Side-chain changes in a minibinder against dihydroorotate dehydrogenase

The target is a Rhodobacterales protein annotated as dihydroorotate dehydrogenase, possibly a single domain of it, and the binder is a 63-residue minibinder.

Target sequence: MLIFKILRRPDWDAFRAAGATAGFGIDLVDGFIHFSTAAQVAETAARHFATQSDLVLLALQADALGADLKWEPSRGNALFPHLYRPMTLSDVLWDKSLPLGLSGHIFPEGLW

Starting binder: QQQQEQEGAGTPAGRRRRRALRRLYRLYRILRRAAYAKGVTPEQRAAFFSLRDAVAAAVYQLQ

Predicted complex (target, then binder):
């Protein structure tokens, strides 16, 4: 099962340069990295990244992340994937641009 | 542009933005703690998570 992280490009660049990240913004406050499922990611983009361009979408394999990935209640009492360790570049299956279109961000085909 | 490009971090405007971000992060922590307090029902917890998520959205927009 794929899970997703939306990053601003400077944050992605910093992650690539360092090879690992404990997350950005609220991730650092919570002590875990927030991810979204395919069913959740469009709402995450609309709520947190509305009108922002130059975004990057990361995909990770949830079952490859080990026991540090936990599924916990959050928005709407839905379970969201939370990673209780730094993410490394080897955790990332792929990265793709997430462009802003007229009706919101344009997601790659085949997320689902 | 106005943007969350990180220019001006040492300017008066950059200092105001950092102060606003610190206040938003404090509010975020308060709402997260409230969601997990004893006696909070699932419905009340969902409301605290919704408020917390709105604060997170403000953080992302201000950065």
């Amino acid at each position: 099962m794929l899970i997703f992280k939306i990053l601003r490009r400077p944050d992605w660049d910093a992650f690539r340069a360092a090879g690992a990240t404990a997350g950005f913004g609220i991730d650092l406050v919570d002590g875990f990295i927030h991810f979204s499922t395919a069913a959740q990611v469009a709402e995450t983009a609309a709520r947190h990244f509305a009108t922002q361009s130059d975004l990057v979408l990361l995909a990770l394999q949830a079952d490859a992340l080990g026991a540090d990935l936990k599924w916990e209640p959050s928005r709407g009492n839905a379970l969201f994937p939370h990673l209780y360790r730094p993410m490394t570049l080897s955790d990332v299956l792929w990265d793709k641009s997430l462009p802003l279109g007229l009706s919101g961000h344009i997601f790659p085909e085949g997320l689902w | 542009q106005q943007q969350q490009e990180q220019e001006g971090a040492g300017t008066p405007a950059g200092r105001r933005r950092r102060r606003a971000l610190r206040r938003l992060y404090r509010l975020y922590r308060i709402l997260r703690r409230a969601a997990y307090a004893k006696g909070v029902t699932p419905e009340q917890r969902a409301a605290f998570f919704s408020l917390r998520d709105a604060v997170a959205a403000a953080v992302y927009q201000l950065q």

The site on the target includes a helical stretch bearing I26, V29 and D30, another bearing R47 and H48, and the segment from P73 to N77. The binder meets it with two helices. All structures and binding effects here are model predictions, and experiments might show otherwise. Each mutant is made from and compared with the working design, the best sequence so far. Residues belong to the binder unless labelled as the target's.

1. D53H and Y60L alter the second helix. D53 forms salt bridges with target R47 and R75 and a hydrogen bond with target H48, while Y60 rests against target I26, H48 and F49. The sequence containing both changes is predicted to bind far more loosely. No reliable binding mode emerges. Loss of the negative charge is a plausible cause, though the two effects cannot be separated.

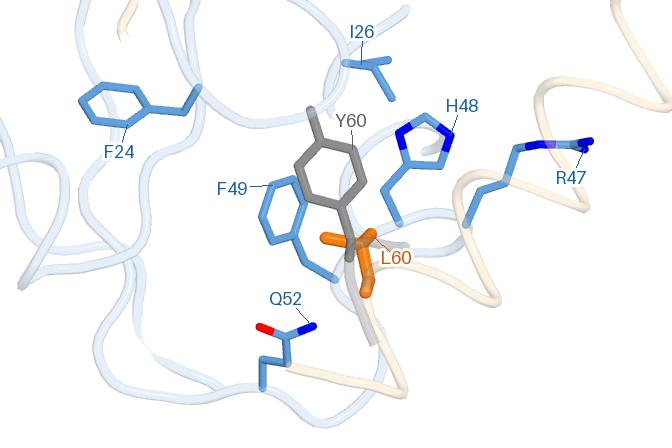
Y60L is overlaid on the earlier pose near target I26, H48 and F49, with the old side chain gray, the new one orange and target residues blue. Only one of the repeated predictions is pictured each time, with dashes for its possible hydrogen bonds; some don't hold up in repeat predictions, and the text doesn't count them.

2. R32K replaces a first-helix arginine that touches target V29, hydrogen-bonds to its backbone and pairs with target D30. If it is introduced, the computed verdict is essentially no change, and R32 stays. Lysine keeps only the salt bridge, and D53 loses its hydrogen bond to target H48, so the arginine's extra contacts seem dispensable.

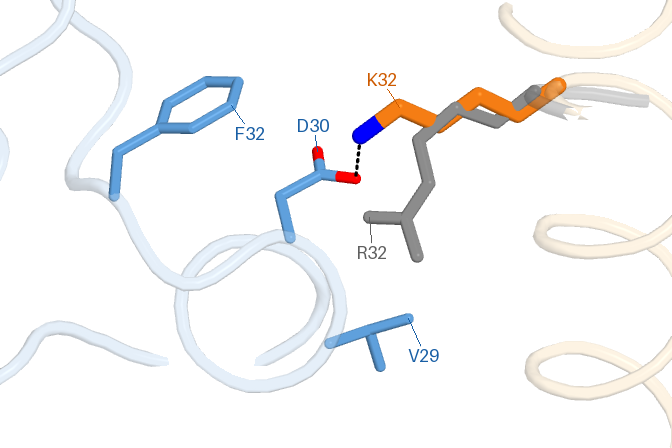
R32K is shown with target V29, D30 and F32.

3. Q6Y, R32S, D53Q and Y60V change a loop residue with no lasting contact, the partner of target D30, the partner of target R47 and R75, and the ring against target F49. Predicted affinity falls steeply. The complex is too uncertain to assign contacts, but removing salt bridges from both helices probably contributes.

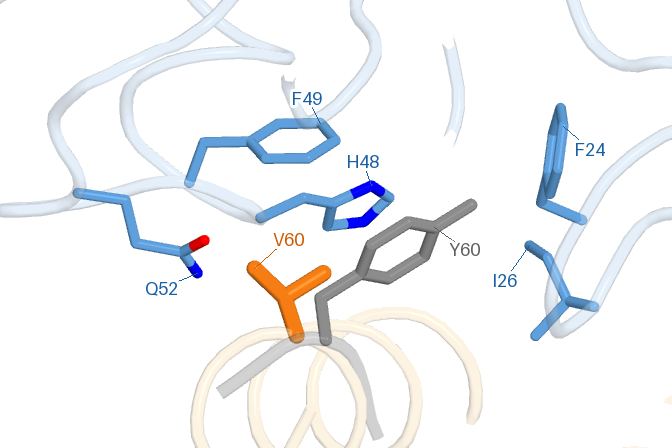
Y60V is overlaid on the earlier pose near target I26, H48 and F49.

4. P42R, R52P, D53E and A56G all lie in the second helix. The P42 backbone hydrogen-bonds to target N77 and R52 to target S74, while D53 bridges the two target arginines and A56 touches target I26. Applied to the working design, the set strongly disfavors modelled binding. No dependable placement is found, perhaps because proline and glycine destabilize the helix.

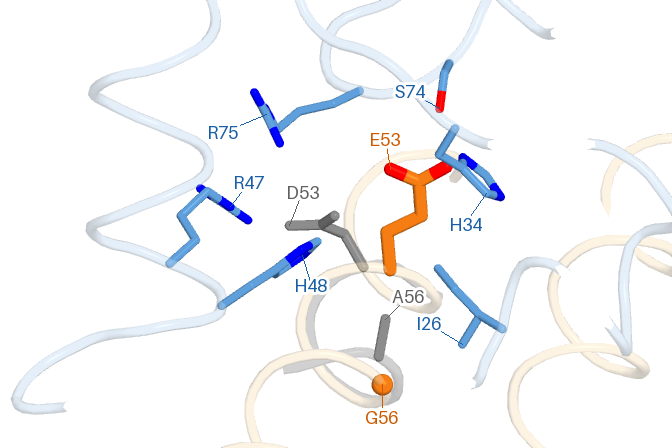
D53E and A56G are overlaid on the earlier pose near target I26, R47 and R75.

5. Y25R replaces a first-helix ring lying across target G25, I26 and V29. Carrying it, the binder is expected to interact more weakly than the working design. Its position becomes uncertain, which suggests that a flexible, charged chain covers this nonpolar patch less well than a flat ring.

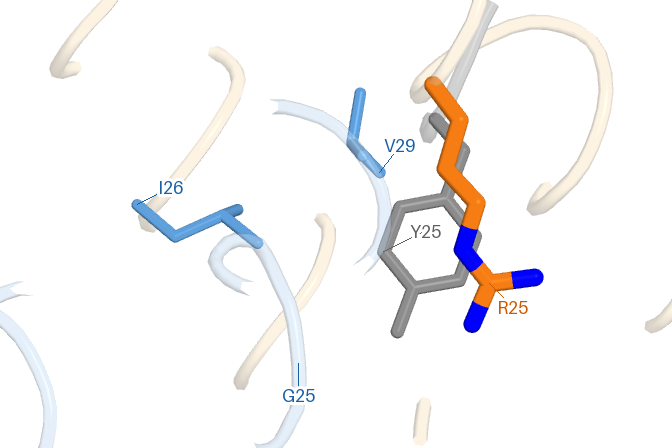
Y25R is shown with target G25, I26 and V29.

6. A54D and Y60Q change an alanine with no regular partner and the tyrosine against target I26, H48 and F49. This sequence is predicted to bind more tightly and becomes the working design. D54 forms a salt bridge with target R47, Q60 still touches target H48 and F49, and R32 sits less closely against target D30. The added charge pair may explain the gain, though neither change is tested alone.

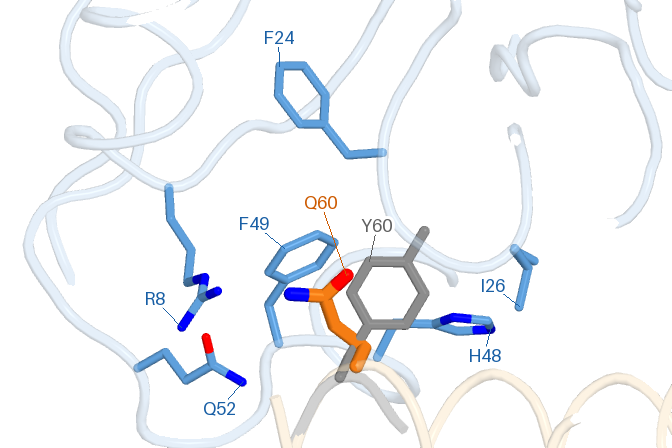
Y60Q is shown with target I26, H48, F49 and Q52.

7. Y28I replaces a first-helix tyrosine that leans on target I26 and D30 and hydrogen-bonds to the latter. The computed verdict is severe impairment, with no well-defined complex. Isoleucine is nonpolar but lacks the ring's reach and the hydroxyl, which probably suit this partly charged surface.

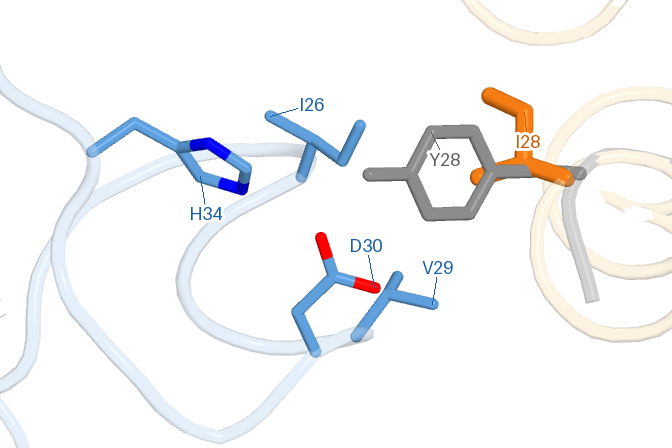
Y28I is shown with target I26, V29 and D30.

8. R29F and A57L change the first helix where it meets target V29 and the second where it meets target H48. Predicted affinity decreases greatly relative to the working design. The binder cannot be placed reliably. Leucine may crowd the target histidine, although the phenylalanine could also be responsible.

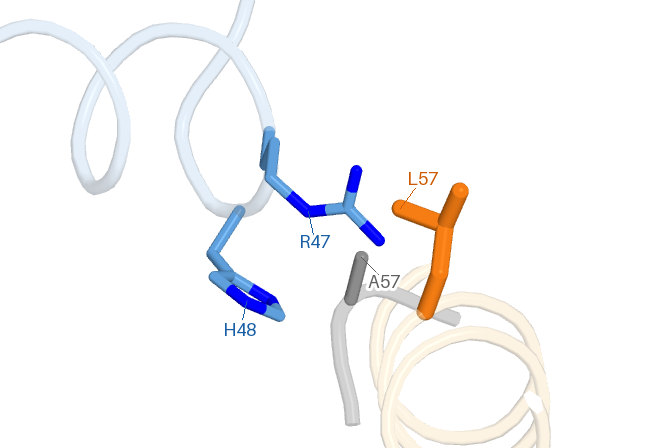
A57L is shown with target R47 and H48.

9. A57S adds a hydroxyl to the alanine facing target H48. In the model, this disfavors binding. S57 keeps the contact, hydrogen-bonds to the backbone of target R47, and bonds to target H48 through its own backbone. These contacts do not explain the loss; perhaps they fail to repay the cost of stripping water from the hydroxyl.

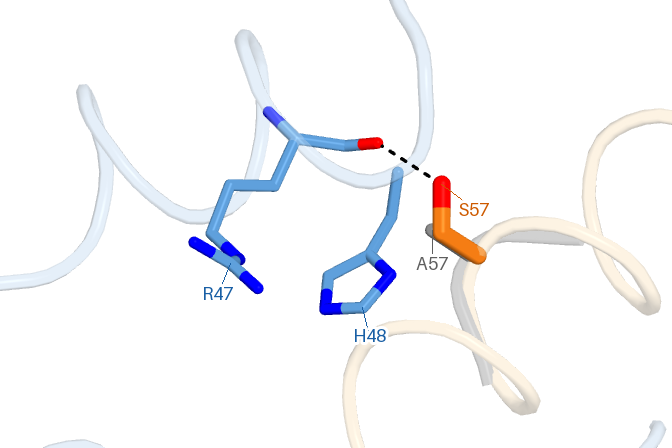
A57S is shown with target R47 and H48.

10. Q60L and Q61S replace one glutamine resting on target H48 and F49 and another that only grazes the site. Carrying both, the binder forms a much weaker predicted interaction. Its arrangement is unresolved. Position 60 may need a polar group, which tyrosine and glutamine both offer, but Q61S confounds that reading.

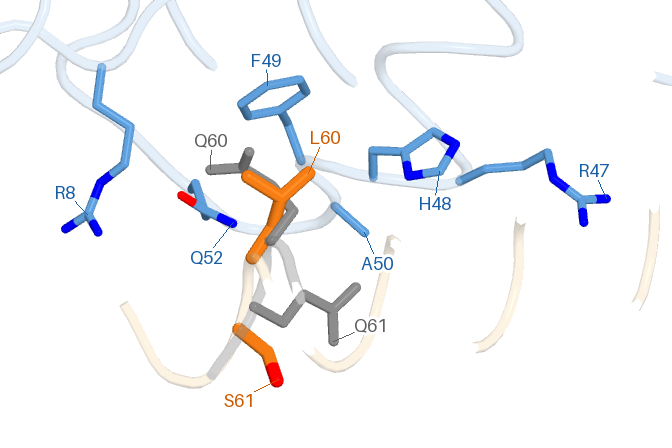
Q60L and Q61S are shown with target H48, F49, A50 and Q52.

11. Y25D, R45A, A57T and Q63T change the ring over target G25, I26 and V29, an arginine brushing target N77, the alanine on target H48, and the terminal residue, whose backbone bonds to target R8. This sequence is expected to bind far more loosely. No credible complex results, in line with the losses from single changes at positions 25 and 57.

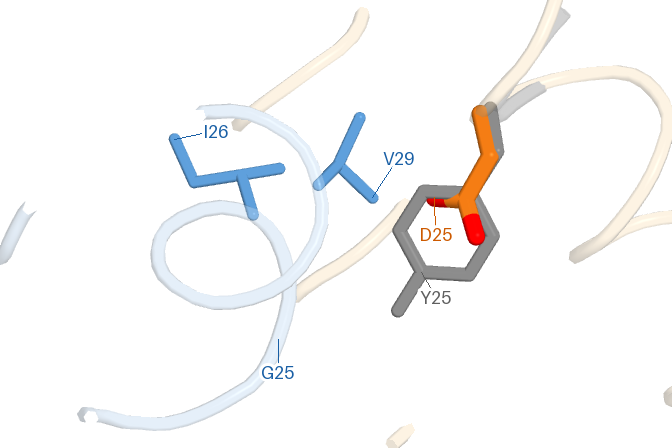
Y25D is overlaid on the earlier pose near target G25, I26 and V29.

12. R45M and D53N neutralize the arginine near target N77 and the aspartate paired with target R47 and R75. If both are introduced, the prediction is a large impairment, with contacts undetermined. Asparagine nearly preserves aspartate's shape, which points to the missing negative charge, though R45M may share the blame.

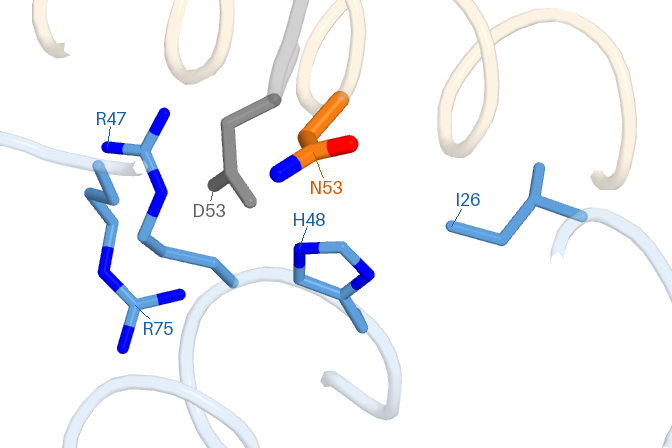
D53N is overlaid on the earlier pose near target R47, H48 and R75.

13. R52Y, A56Y, A57I and Q61S alter the partners of target S74, I26 and H48, respectively, plus a marginal glutamine. Computed affinity drops sharply. The model settles on no clear fit, plausibly because bulky replacements for two alanines hold the helix off the surface.

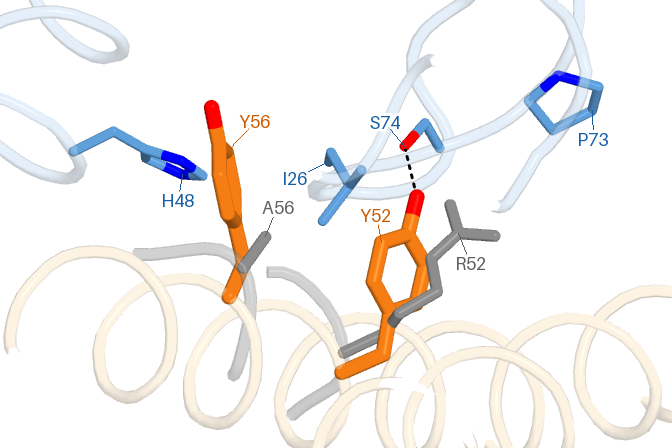
A56Y and R52Y are shown with target I26, H48, P73 and S74.

14. S50D changes a second-helix serine that just reaches target R47. Applied to the working design, it favors predicted binding and is carried forward. D50 hydrogen-bonds to the backbone of target G76, and A46 now rests against target N77. The carboxylate probably anchors this part of the helix, and its charge may suit the nearby target arginines.

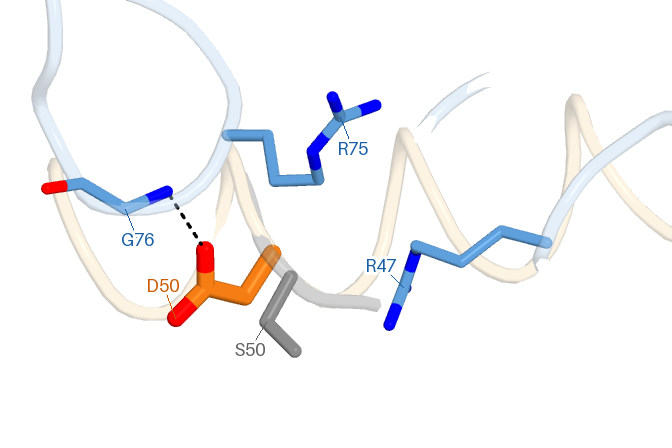
S50D is shown with target R47, R75 and G76.

15. Q4N, R32K, F49L and V59I change a loop residue without steady contacts, the arginine on target V29 and D30, the ring on target P73 and S74, and a valine on target I26. The modelled interaction is stronger, and all four enter the working design. N4 remains free, L49 and I59 keep their predecessors' partners, and K32 only skims target D30 and F32. R52 trades its bond to target S74 for a salt bridge with target D30, while the Q60 backbone bonds to target Q52. Better nonpolar fit or this rearrangement may help, but no single change can be credited.

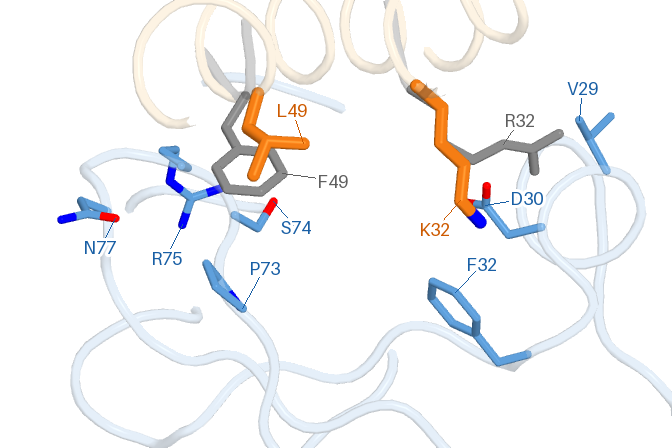
F49L and R32K are shown with target D30, F32, P73 and S74.

16. R29V, K32I, D53E and I59A change residues that touch target V29, skim target D30, bridge target R47 and R75, and meet target I26, respectively. Predicted affinity decreases greatly, so the working design stands. No trustworthy contacts are available. Glutamate keeps the charge but may overreach, and alanine probably covers less of target I26.

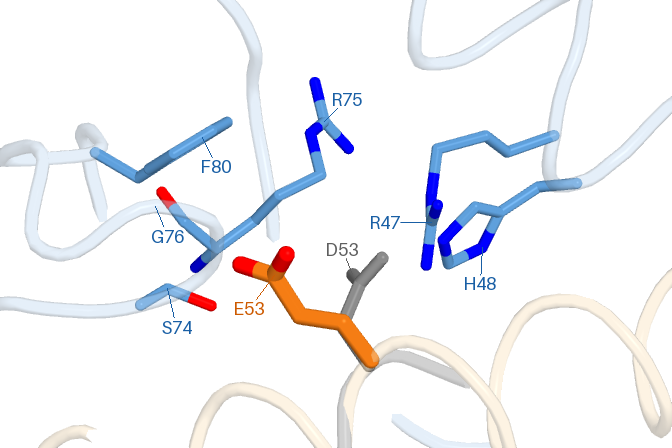
D53E is overlaid on the earlier pose near target R47, H48 and R75.

The best design is mutant 15, which carries Q4N, R32K, F49L, S50D, A54D, V59I and Y60Q. It is predicted to bind far better than the start, through a confidently modelled interface.

Final binder: QQQNEQEGAGTPAGRRRRRALRRLYRLYRILKRAAYAKGVTPEQRAAFLDLRDDVAAAIQQLQ

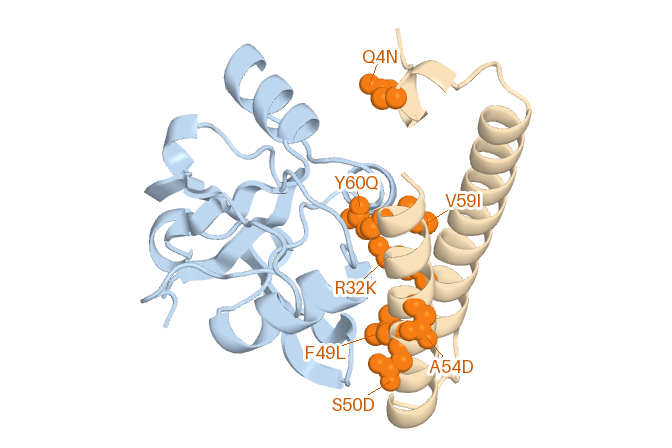
The final complex is shown with the target pale blue, the binder pale orange and side chains that differ from the start as orange spheres.

Against this target, the predictions favor tyrosines on the first helix and acidic residues on the second. Y25 covers target G25, I26 and V29, and Y28 adds a hydrogen bond to target D30. D53 engages target R47, H48 and R75, flanked by D54 on target R47 and D50 on the backbone of target G76. Small side chains at 56 and 57 appear to let the helix sit close. Aliphatic L49 and I59 meet target P73 and I26, R52 pairs with target D30, and polar Q60 reaches target R8, H48 and Q52. Position 32 accepts arginine or lysine.

The predictions argue most directly against arginine at 25, isoleucine at 28 and serine at 57. Replacing D53, even with glutamate, enlarging A56 or A57, putting leucine or valine at 60, and introducing helix breakers also look unfavorable, although that evidence comes only from combined changes.